User: The target is a pyridoxamine 5'-phosphate oxidase putative domain-containing protein from a Rhodospirillaceae bacterium.

Target sequence: MPDSDQSVTPGAMSETQLMKFLARGEVCRVSCLDDDGWPYAAPVWHAYEDGGLYLVGREEARWAHYMSRNPQVFACIDTVVEPNKVLIKGLAEIIETPNIGGKWVPIARRMATRYLGPDGPTYLEPTMNDPRWLIFIRPESIKTWTGNFSRLQ

Starting binder: SVDEEIMAAFRSFPPKARRMMRKRVKRMLKELKKNGEVPKFSKGGGKEAERAATMYLYAEVIERFRAFQ

Advisor: All structures and outcomes here are computational predictions, not measurements.

User: The binder's E63, in helix 4, forms a salt bridge with the target's R29. How does E63I rate?

Advisor: Harmful, by prediction. Isoleucine packs on the target's V27 but cannot pair with R29, and the lost charge pair probably outweighs that contact. The starting design remains the baseline.

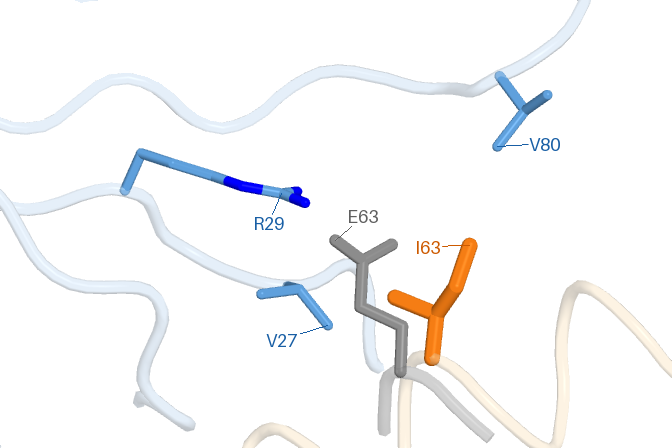
E63I near V27, R29 and V80, with the old side chain gray, the new one orange and target residues blue. In every panel, a dashed line is a polar contact in that particular model; the text goes by what most predictions agree on, which may be fewer bonds.

User: K23, in helix 2, pairs with the target's D119. Q69, the binder's terminal residue, rests against the target's V44, V56, G57 and W63. Could K23Y with Q69W cost some grip?

Advisor: Yes, the predicted grip loosens greatly. Y23 finds no stable partner, and W69 trades glutamine's contacts for the target's R58. Tryptophan may be too bulky there, but the two effects cannot be separated.

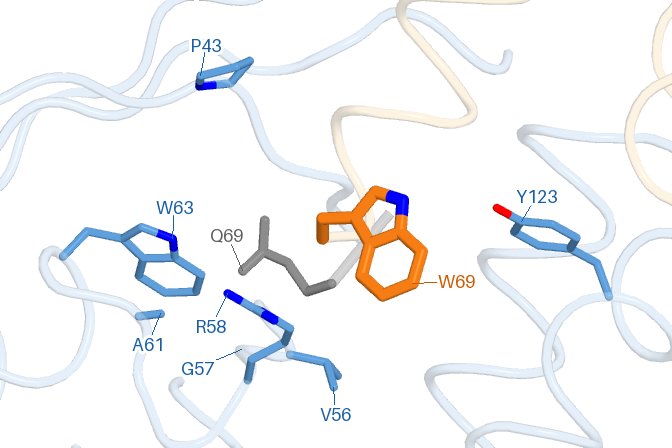
Q69W with the target's V56, G57, R58 and W63.

User: R64, in helix 4, lies against the target's G25 and Y115 and hydrogen bonds to their backbones. Is R64T beneficial, detrimental or neutral?

Advisor: Strongly detrimental, as modelled. Threonine still touches Y115, and its backbone keeps a bond to the target's W45, but it seems too short to replace arginine's side-chain hydrogen bonds.

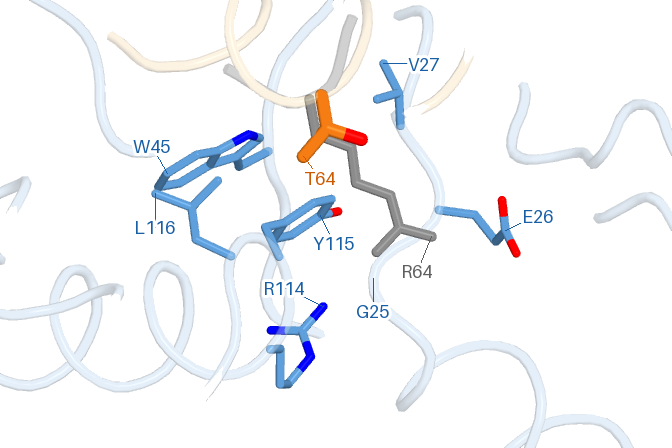
R64T with the target's G25, W45 and Y115.

User: F68, in the binder's tail, packs against the target's W45, Y123, L124 and T127. How would you rate F68M?

Advisor: Beneficial, the prediction says, so it enters the baseline. Methionine keeps all those partners except T127. A flexible hydrophobic chain may fit this patch better than a rigid ring, though the contacts alone do not explain the gain.

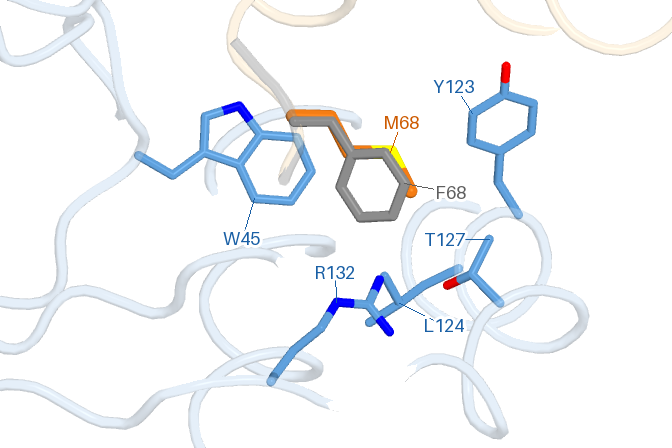
F68M with the target's W45, Y123, L124 and T127.

User: E60, in helix 4, sits near the target's E26, a like charge. Could E60M weaken the hold?

Advisor: No, the computed hold stays about the same, and E60 is kept. Methionine removes the like charge but makes no lasting contact, suggesting that any repulsion is minor.

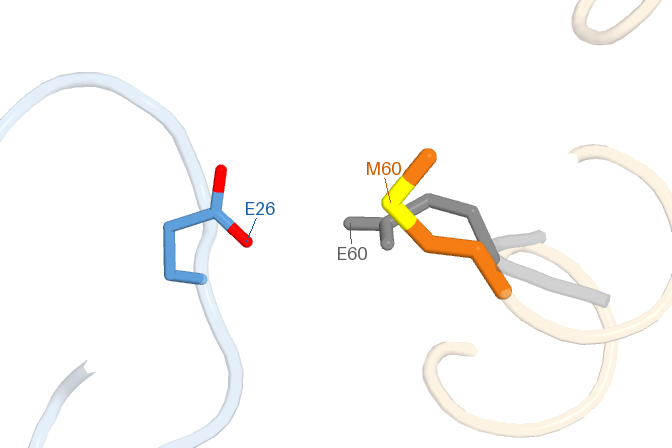
E60M beside the target's E26.

User: A67, in helix 4, nestles against the target's V27 and V44. Which label fits A67E?

Advisor: Detrimental, by a wide predicted margin. Glutamate touches the target's P43 instead, and the binder's Q69 loses the target's G57 and W63. A larger, charged group probably fits this nonpolar spot badly and displaces the tail.

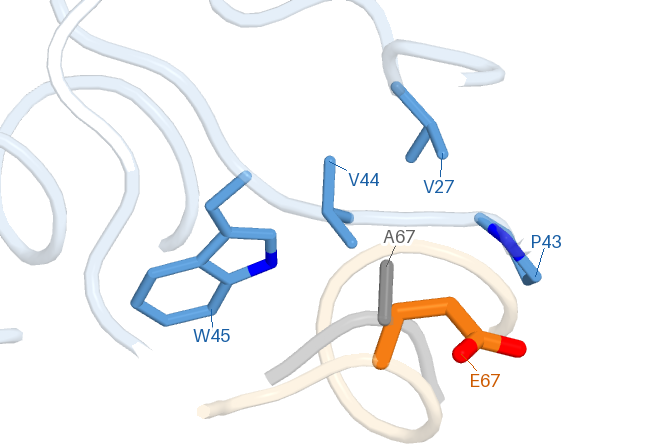
A67E with the target's V27, P43 and V44.

User: E63 contacts the target's V27 and R29, while R64 bonds to the backbone of the target's R24 and G25. What is your rating of E63M with R64S?

Advisor: Very harmful in the prediction, which no longer places the binder with confidence. There are no reliable new contacts to describe. Losing the salt bridge and arginine's hydrogen bonds together is a plausible cause, since replacing either residue alone also hurts.

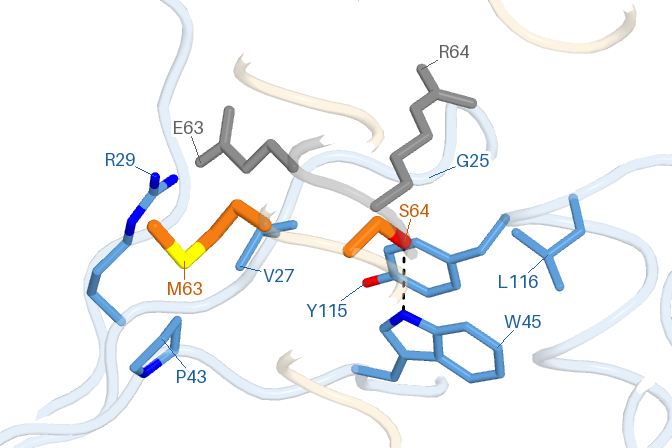
E63M and R64S with the target's G25, V27, R29 and Y115.

User: Q69 lies against the target's V56, G57 and W63. Could Q69R loosen the grip?

Advisor: Yes, the modelled grip loosens. That packing disappears, leaving a backbone hydrogen bond to the target's R58. A positive charge may be unwelcome near the target's own R58 and R132.

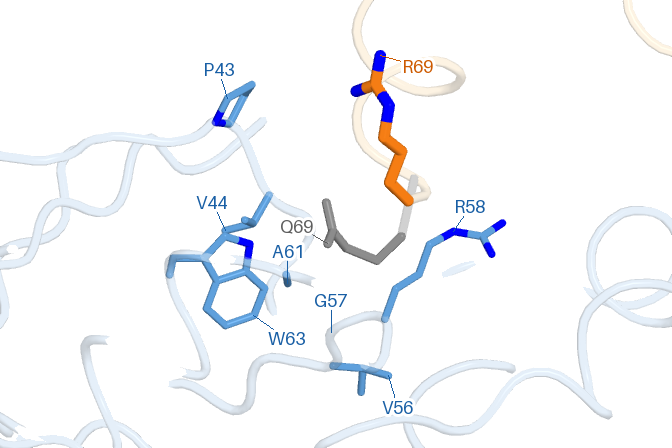
Q69R with the target's V56, G57, R58 and W63.

User: Back to K23 and its salt bridge with the target's D119. Is K23F beneficial, detrimental or neutral?

Advisor: Neutral, as computed, so K23 stays. Phenylalanine has no steady partner, so the bridge appears dispensable. That hints that Q69W drives the earlier paired loss, although K23Y is not tested alone.

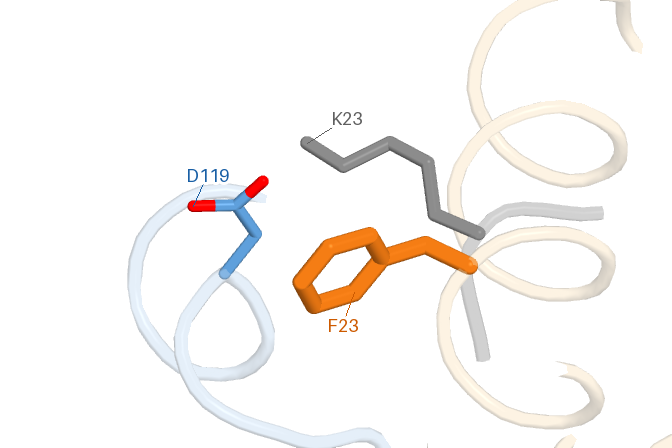
K23F beside the target's D119.

User: P14, in the loop before helix 2, has no stable target contact. The binder's R24, in that helix, touches the target's L116 and G117 and bonds to the backbone of R114. How do P14D and R24Y rate together?

Advisor: Beneficial by prediction, and both join the baseline. D14 packs and hydrogen bonds with the target's Y123, while Y24 holds nothing steadily. The binder's K40 gains the target's F149, and R64 gains backbone partners at the target's R114 and Y115. The Y123 bond is a plausible contributor, but neither mutation is isolated.

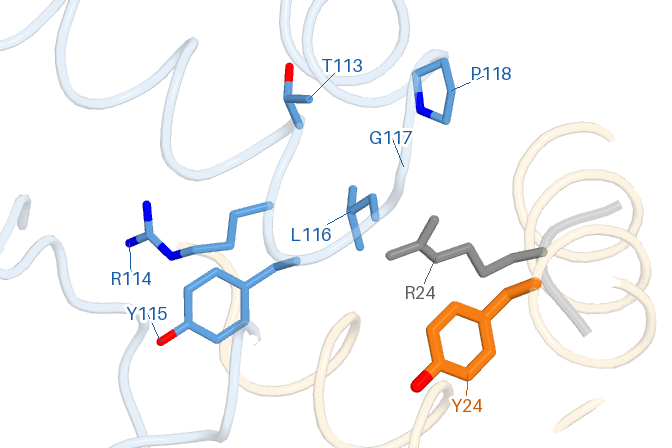
R24Y with the target's R114, Y115, L116 and G117.

User: K23 still pairs with the target's D119, and E60 now bridges to the target's R151 while staying near E26. Could K23T with E60D cost any grip?

Advisor: No, the expected grip is much as before, and the baseline stands. Both salt bridges vanish, and the shorter D60 remains near E26. Neither bridge seems to carry much of the interface.

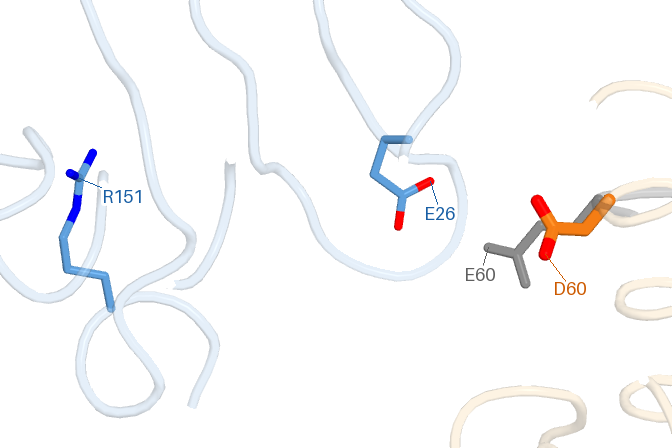
E60D with the target's E26 and R151.

User: The binder's Y24 has no firm partner. Which label suits Y24Q?

Advisor: Neutral, as predicted, so Y24 remains. Glutamine bonds to the backbone of the target's Y115 and touches L116, while the contacts K40 and R64 recently gained disappear. The gains and losses may cancel.

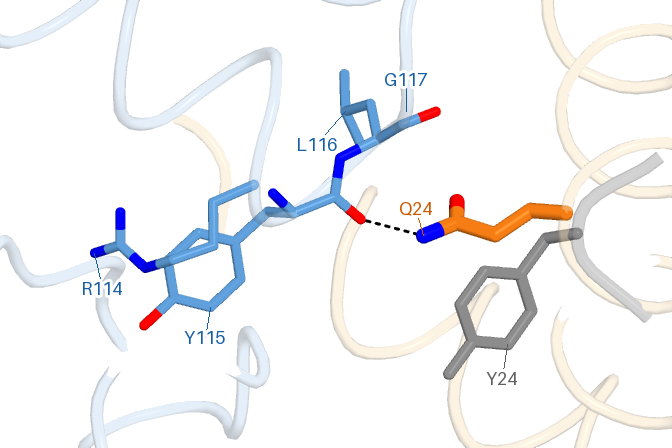
Y24Q with the target's R114, Y115 and L116.

User: M20, in helix 2, packs against the target's L116, D119 and Y123. How does M20I rate?

Advisor: Beneficial, as modelled, and it is carried forward. Isoleucine keeps D119 and Y123 but loses L116. The contacts offer no clear reason, though a compact, branched side chain might settle more firmly against Y123.

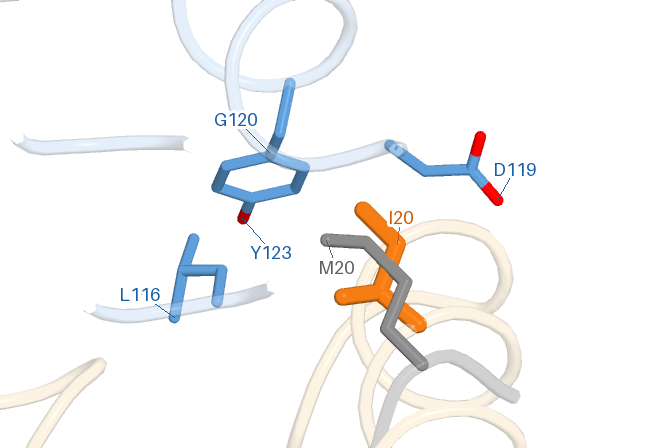
M20I with the target's L116, D119 and Y123.

User: A17, also in helix 2, touches the target's Y123. Could A17D weaken the hold?

Advisor: Yes, the predicted hold weakens sharply. D17 hydrogen bonds to Y123, but the binder's D14 loses that tyrosine and I20 loses the target's D119. A new contact between the binder's R27 and the target's P118 does not compensate. The added carboxylate probably competes with D14 and shifts the helix.

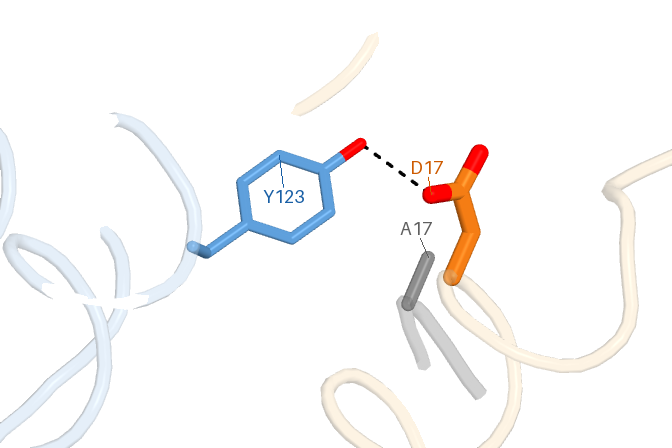
A17D beside the target's Y123.

User: Q69 packs on the target's V56, G57 and W63 and hydrogen bonds with R58 and R132. Is Q69M beneficial, detrimental or neutral?

Advisor: Neutral by prediction, so Q69 stays. Methionine retains V56 and the backbone bond to R132, and reaches the target's W45, A108 and M111. Hydrophobic packing apparently makes up for the contacts it gives up.

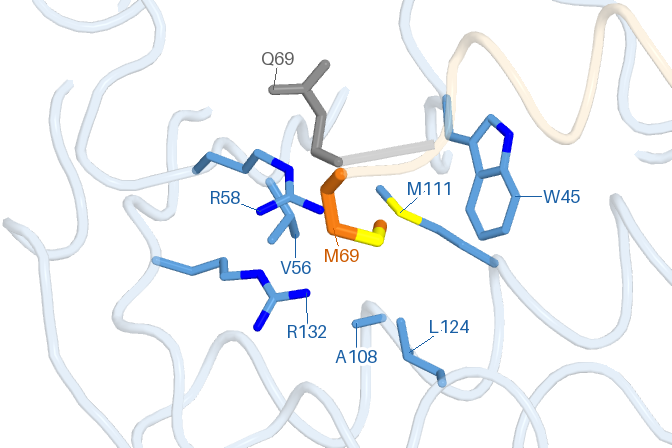
Q69M with the target's W45, V56, A108, M111 and R132.

User: The binder's Y24 only grazes the target's Y115 and L116, while F41, in helix 3, rests on the target's V81. How do Y24F and F41Y rate together?

Advisor: Neutral, as computed, and neither is kept. F24 just brushes Y115, and Y41 still rests on V81. Both rings remain, and the hydroxyl groups seem to matter little.

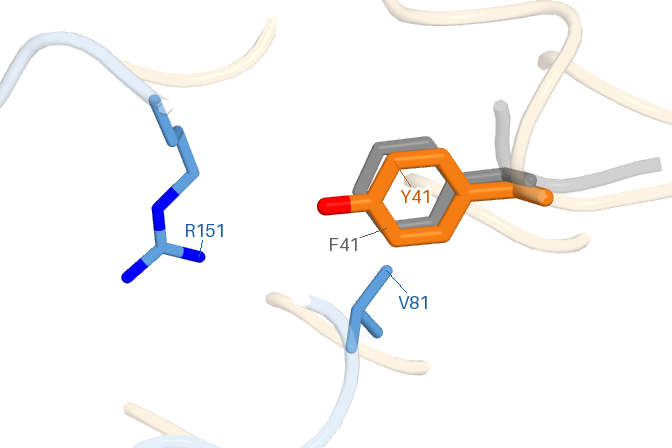
F41Y with the target's V81 and R151.

User: Which design is best overall, and what does this target want from a binder?

Advisor: The best carries P14D, M20I, R24Y and F68M, and is predicted to bind far better than the start, with a confidently modelled interface.

Final binder: SVDEEIMAAFRSFDPKARRIMRKYVKRMLKELKKNGEVPKFSKGGGKEAERAATMYLYAEVIERFRAMQ

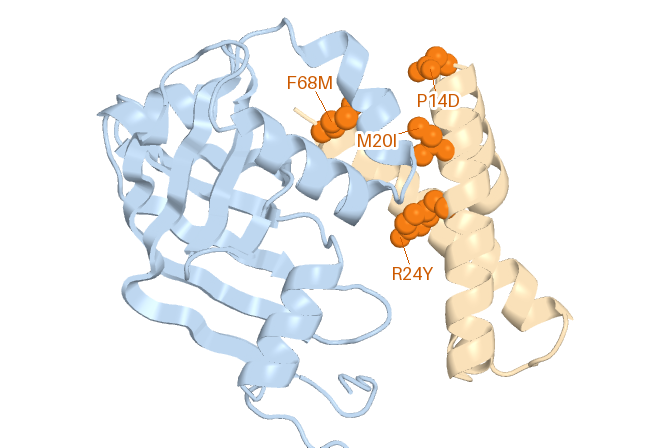
The final complex, with the target pale blue, the binder pale orange and side chains that differ from the start as orange spheres.

The predictions favor an interface built on the end of helix 4 and the tail. That means an acidic residue at binder position 63 for the target's R29, arginine at 64 for the backbone around the target's G25 and Y115, and small alanine at 67 against the target's V27 and V44. Methionine is preferred to phenylalanine at 68, and a slender, uncharged glutamine or methionine suits 69.

Around the target's Y123, they favor alanine at binder position 17 and isoleucine at 20, with aspartate at 14 a likely help. Positions 23, 24 and 60 appear tolerant, and either tested ring suits 41. They disfavor acidic residues at 17 or 67, removing the charge at 63, shortening 64, and arginine or probably tryptophan at 69.